User: What surface does this antibody Fv cover on the RNA-binding protein Hfq from an Alphaproteobacteria bacterium?

Target: MKDSFQIHDAFLNACRKEKQQVTVFLVNGVKLQGVVSAFDGFAVLLRRSAQTQLVYKHSIATIVPAGSVDIFGKNTEDSAMSYEGDLQIA

Starting Fv: VH: EVQLVQSGAEVKKPGSSVKVSCKASGGTSEIYVLSWVRQAPGQGLEWMGGYFLLAATANYAQKFQGRVTITADESTSTAYMELSSLRSEDTAVYYCAREEFDFTSGDDGQLIIKSYWGQGTLVTVSS VL: DIQMTQSPSSLSASVGDRVTITCRASQSVNDELNWYQQKPGKAPKLLIYDASNLESGVPSRFSGSGSGTDFTLTISSLQPEDFATYYCQQDGDLPRTFGQGTKLEIK

Advisor: It covers a patch of strands and adjoining loops. The heavy chain surrounds target Phe25 and the turn at Val27 and Asn28, while light-chain acids face target Lys31 and Arg48. Numbering is sequential along each chain. All structures and binding effects here are computed predictions rather than measurements. Each candidate is compared with the baseline, the best design so far.

User: What do light N30I and G92A do?

Advisor: Predicted affinity rises, and both substitutions enter the baseline. In CDR-L1, Asn30 only grazes target Gln51, whereas isoleucine lies against Arg48, Gln51 and Gln53, plausibly using the carbon stems of these polar residues. Light position 92 remains at the edge of target Val30, and heavy Asn59 settles against target Asn28. Isoleucine seems the likelier contributor, though its effect isn't isolated.

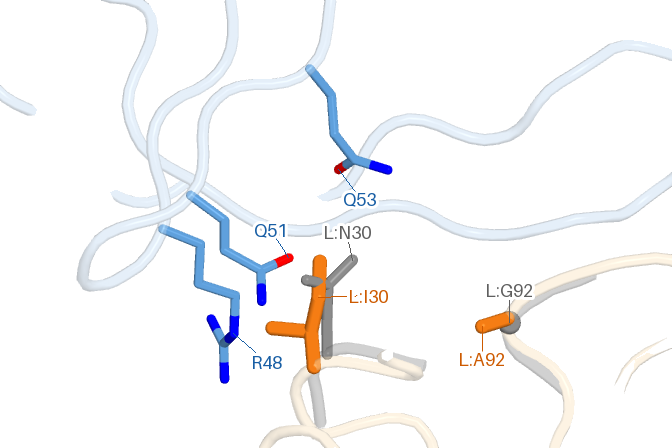
Light N30I and G92A near target Arg48, Gln51 and Gln53, with old side chains gray, new ones orange and target residues blue. Throughout, dashed lines are the polar contacts of just the one model drawn; the text counts only contacts that most of the models share.

User: How about heavy A55L with F101Y?

Advisor: Predicted binding is far weaker. In the baseline, Ala55 of CDR-H2 meets target Val27, and Phe101 of CDR-H3 rests against target Phe25 and Lys31. The candidate has no reliable placement, so crowding by the leucine or the added hydroxyl is only a guess.

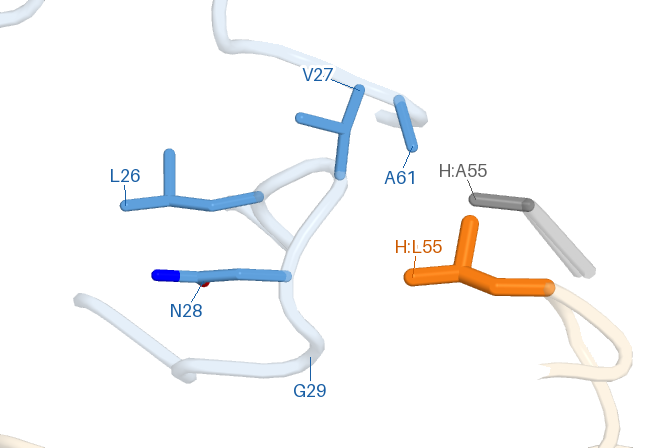
Heavy A55L beside target Val27, Asn28 and Ala61.

User: And heavy F101S with light D91T?

Advisor: Predicted affinity falls sharply, and the binding geometry becomes uncertain. Serine removes the heavy-chain ring that covers target Phe25 and Lys31. Light Asp91, in CDR-L3, only skims target Val30 and Lys31, so the missing ring is the more plausible cause.

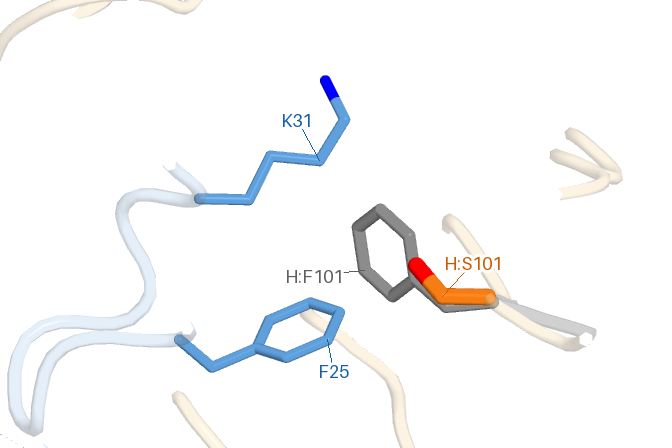
Heavy F101S overlaid on the baseline pose, with target Phe25 and Lys31.

User: What happens with heavy F52Q and T57P?

Advisor: This candidate has much weaker predicted binding. In CDR-H2, Phe52 spans target Phe25 and the turn from Val27 to Gly29, while Thr57 hydrogen-bonds to the Val27 backbone. The new contacts can't be established, but glutamine lacks the aromatic face and proline cannot donate a hydrogen bond, so either could hurt.

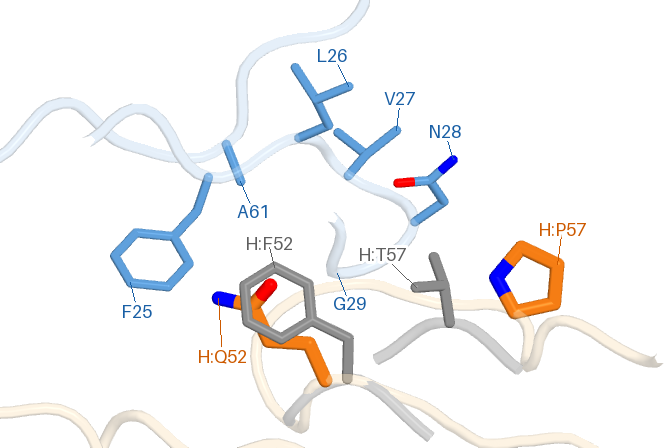
Heavy F52Q and T57P overlaid on the baseline pose, with target Phe25 through Gly29.

User: What about heavy F52V with light D31W?

Advisor: Predicted affinity falls a long way, leaving no trustworthy pose. Valine is hydrophobic but probably too short to cover the target turn as heavy Phe52 does. Tryptophan also removes the CDR-L1 charge that pairs with target Arg48, and the two effects can't be separated.

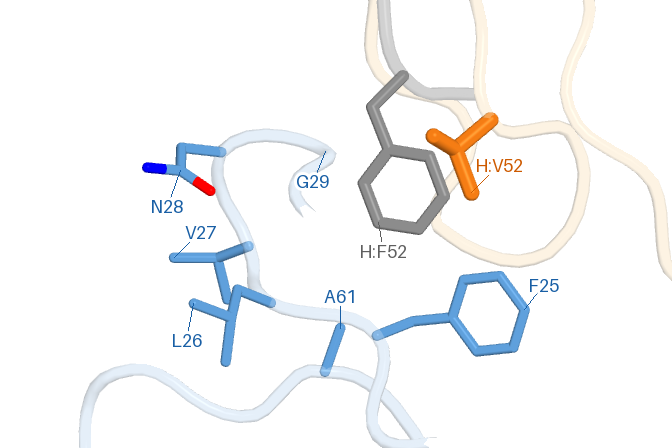
Heavy F52V beside target Phe25 through Gly29 and Ala61.

User: How do heavy N59Q and D108L fare?

Advisor: They make predicted binding far weaker. Asn59 in CDR-H2 hydrogen-bonds to the backbone of target Asn28, while Asp108 in CDR-H3 just brushes target Ala66. A longer amide might misalign that bond, although the candidate's placement is too uncertain to tell.

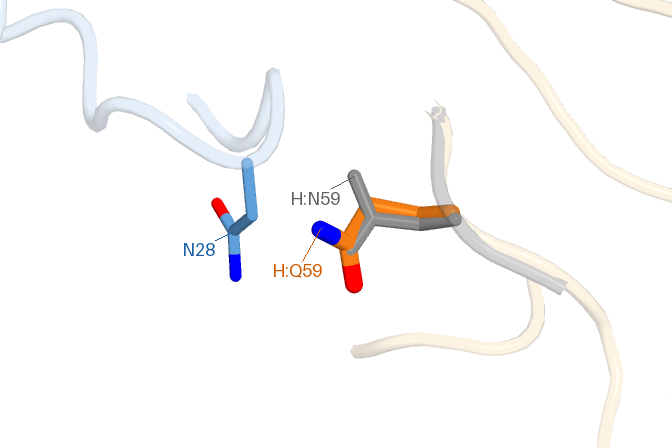
Heavy N59Q beside target Asn28.

User: What follows from heavy F103V with light L94F?

Advisor: There is a large fall in predicted affinity. Valine in CDR-H3 still reaches target Thr23 and Val64 but loses Phe25. Light Phe94 adds target Gly29 to leucine's contacts with Asn28 and Val30. Elsewhere, contacts form with target Gln33, but light Ser28 loses its hydrogen bond to target Gln51, and light Ile30 leaves target Arg48. Lost aromatic packing may outweigh the additions, or the bulkier light residue may shift the fit.

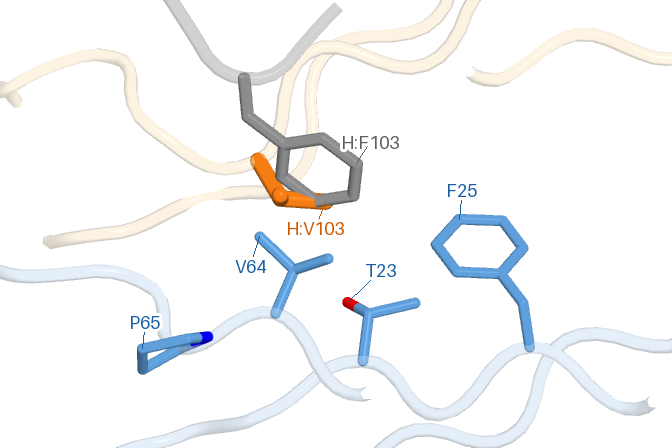
Heavy F103V among target Thr23, Phe25, Val64 and Pro65.

User: And light S28Q with D91S?

Advisor: Predicted binding is stronger, making this the new baseline. In CDR-L1, glutamine trades serine's hydrogen bond with target Gln51 for packing against it. Light Ser91 still skims target Val30 but no longer Lys31. Better packing or removal of a poorly paired charge could help, though the contacts don't settle the cause.

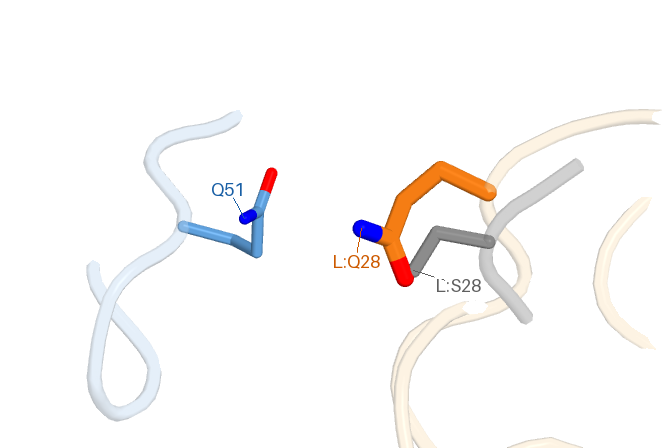
Light S28Q beside target Gln51.

User: What do heavy N59F and light S91T give?

Advisor: Predicted affinity falls. Phenylalanine rests on target Asn28 and Gly29 but gives up asparagine's hydrogen bond to the backbone, and heavy Phe52 loses contact with Asn28. Light position 91 stays marginal. This suggests that extra hydrophobic surface is a poor replacement for a well-placed polar group here.

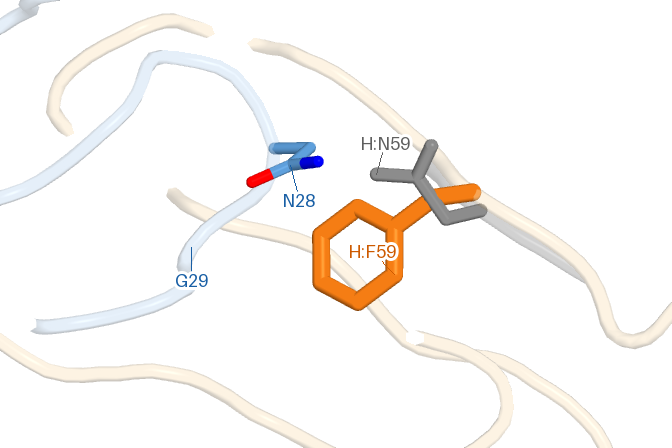
Heavy N59F beside target Asn28 and Gly29.

User: How about heavy A55W with N59R?

Advisor: Predicted binding is much weaker, with no dependable arrangement of the complex. Both substitutions enlarge CDR-H2 residues that meet the target turn, alanine at Val27 and asparagine at Asn28. Together with the earlier enlargements at these positions, this hints at limited room.

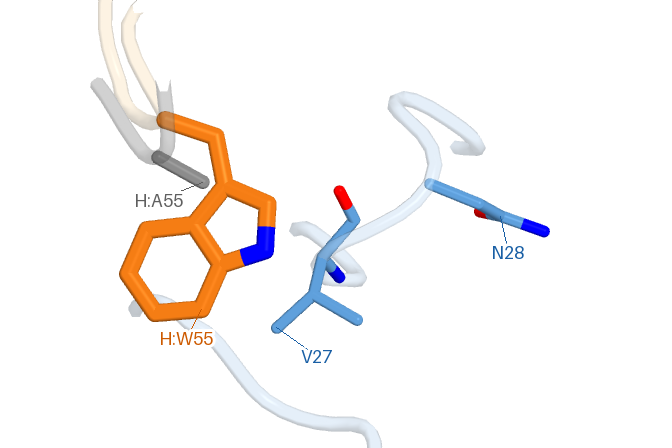
Heavy A55W beside target Val27 and Asn28.

User: What happens with heavy I113M and light D31Q?

Advisor: Predicted affinity falls. Light Gln31 still touches target Arg48, but a hydrogen bond replaces the salt bridge. Methionine in CDR-H3 loses isoleucine's faint contact with target Lys31. Light Glu32 now pairs with Arg48, heavy Phe52 reaches target Leu26, and heavy Gly109 bonds to the backbone of target Ala66. These gains apparently don't compensate, perhaps because the charge is better placed at light position 31.

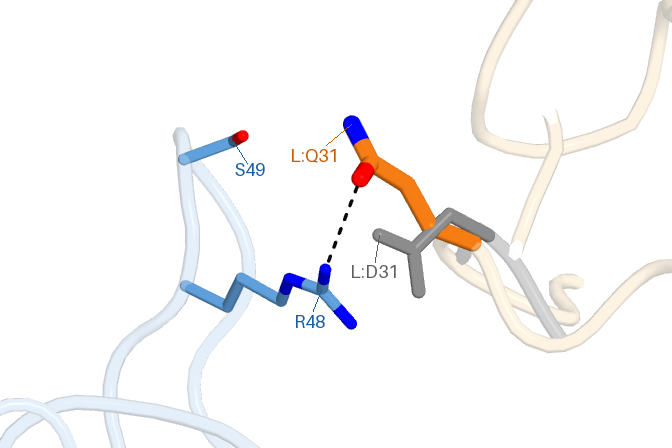
Light D31Q beside target Arg48 and Ser49.

User: And heavy F101Y with G109M?

Advisor: The pair gives weaker predicted binding. Tyrosine keeps the contacts with target Phe25 and Lys31, and Met109 turns a glancing contact with target Ala66 into a bond between backbones. Heavy Val33 and Phe52 also gain packing, so the contacts don't explain the loss. Since tyrosine can sit here, A55L looks more suspect in the earlier, larger fall.

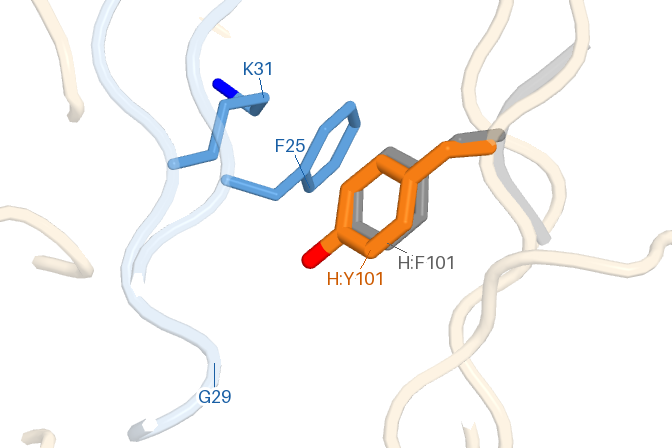
Heavy F101Y among target Phe25, Gly29 and Lys31.

User: What about heavy I31V with L111I?

Advisor: Predicted affinity falls. Valine in CDR-H1 retains contact with target Phe25. In CDR-H3, Leu111 lies against target Lys31, whereas isoleucine only grazes Thr23, Lys31 and Gln33. Light Glu32 and Asp50 gain hydrogen bonds to target Gln33, but the altered branching may cost more in packing than they return.

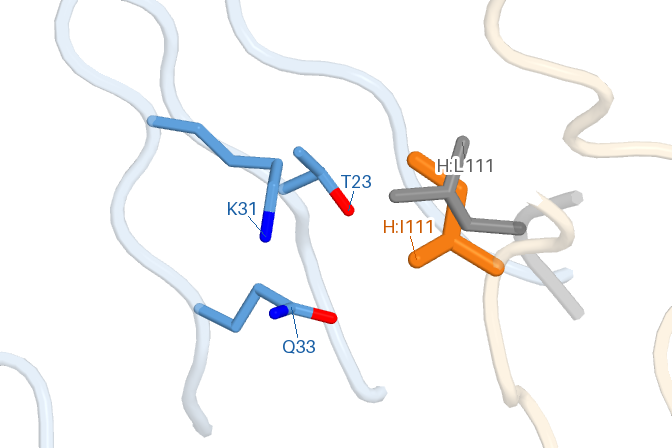
Heavy L111I near target Thr23, Lys31 and Gln33.

User: How do heavy G109R and light E32N fare?

Advisor: Predicted affinity rises, and both join the baseline. Where glycine hardly reaches target Ala66, arginine rests against it and hydrogen-bonds to the backbones of Pro65 and Ala66. Light Asn32 replaces a salt bridge to target Lys31 with a hydrogen bond, while light Asp50 keeps its own bridge. Heavy Val33 also meets target Gly29. Weaker candidates make the Ala66 backbone bond too, so arginine's other contacts may matter more, though E32N could contribute.

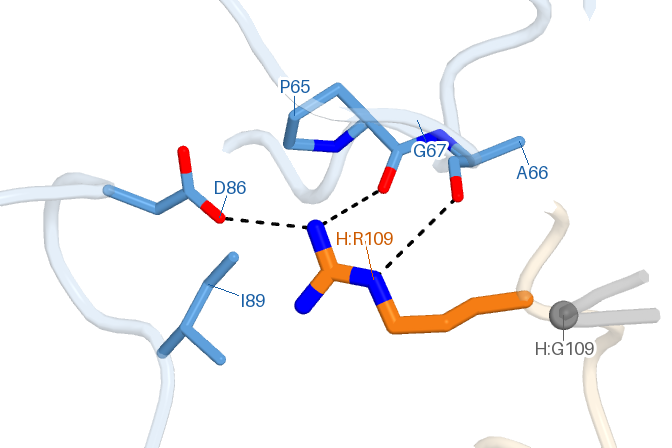
Heavy G109R near target Pro65, Ala66 and Gly67.

User: What do heavy I31K and F52Y do?

Advisor: Predicted binding is weaker. Lysine still lies against target Phe25. Tyrosine holds the target turn but loses Phe25 and Leu26, and heavy Leu54 parts from target Thr62. The hydroxyl may displace the ring, and a charge beside this hydrophobic patch may also be costly.

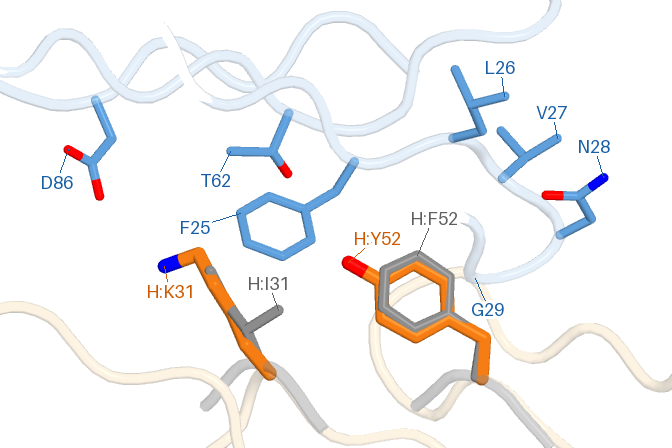
Heavy F52Y and I31K near target Phe25 through Gly29 and Thr62.

User: Which design comes out best, and what does this target want?

Advisor: The best carries heavy G109R and light S28Q, N30I, E32N, D91S and G92A, with far stronger predicted binding than the start and a confidently modelled interface.

Its sequence: VH: EVQLVQSGAEVKKPGSSVKVSCKASGGTSEIYVLSWVRQAPGQGLEWMGGYFLLAATANYAQKFQGRVTITADESTSTAYMELSSLRSEDTAVYYCAREEFDFTSGDDRQLIIKSYWGQGTLVTVSS VL: DIQMTQSPSSLSASVGDRVTITCRASQQVIDNLNWYQQKPGKAPKLLIYDASNLESGVPSRFSGSGSGTDFTLTISSLQPEDFATYYCQQSADLPRTFGQGTKLEIK

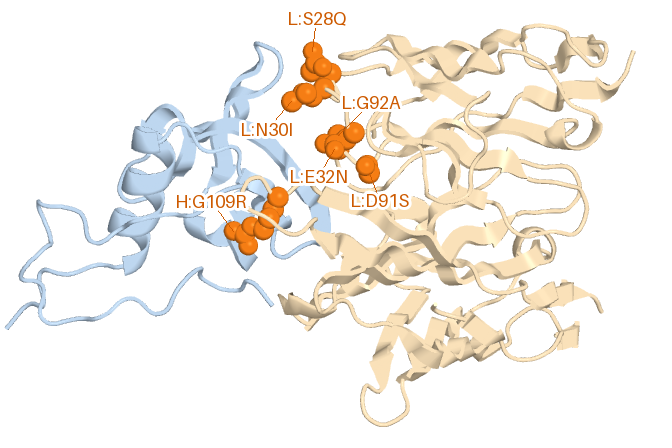
The whole final complex, with the target pale blue, the binder pale orange and side chains that differ from the start as orange spheres.

The predictions favor phenylalanines at heavy positions 52, 101 and 103 around target Phe25, supported by heavy Ile31, with heavy Leu111 against target Lys31. At the target turn, they favor a small heavy Ala55 and hydrogen bonds to the backbone from heavy Thr57 and Asn59. Light Asp31 and Asp50 supply negative charge for target Arg48 and Lys31, while light position 32 can be a neutral amide. At the edges, they favor side chains with reach or packing surface: light Gln28 and Ile30 near target Gln51, and heavy Arg109 at target Pro65 and Ala66.

Because the substitutions come in pairs, these individual preferences remain inferences. The predictions argue against shrinking or hydroxylating the central rings, crowding the turn, changing the branching at heavy Leu111, or neutralizing light Asp31.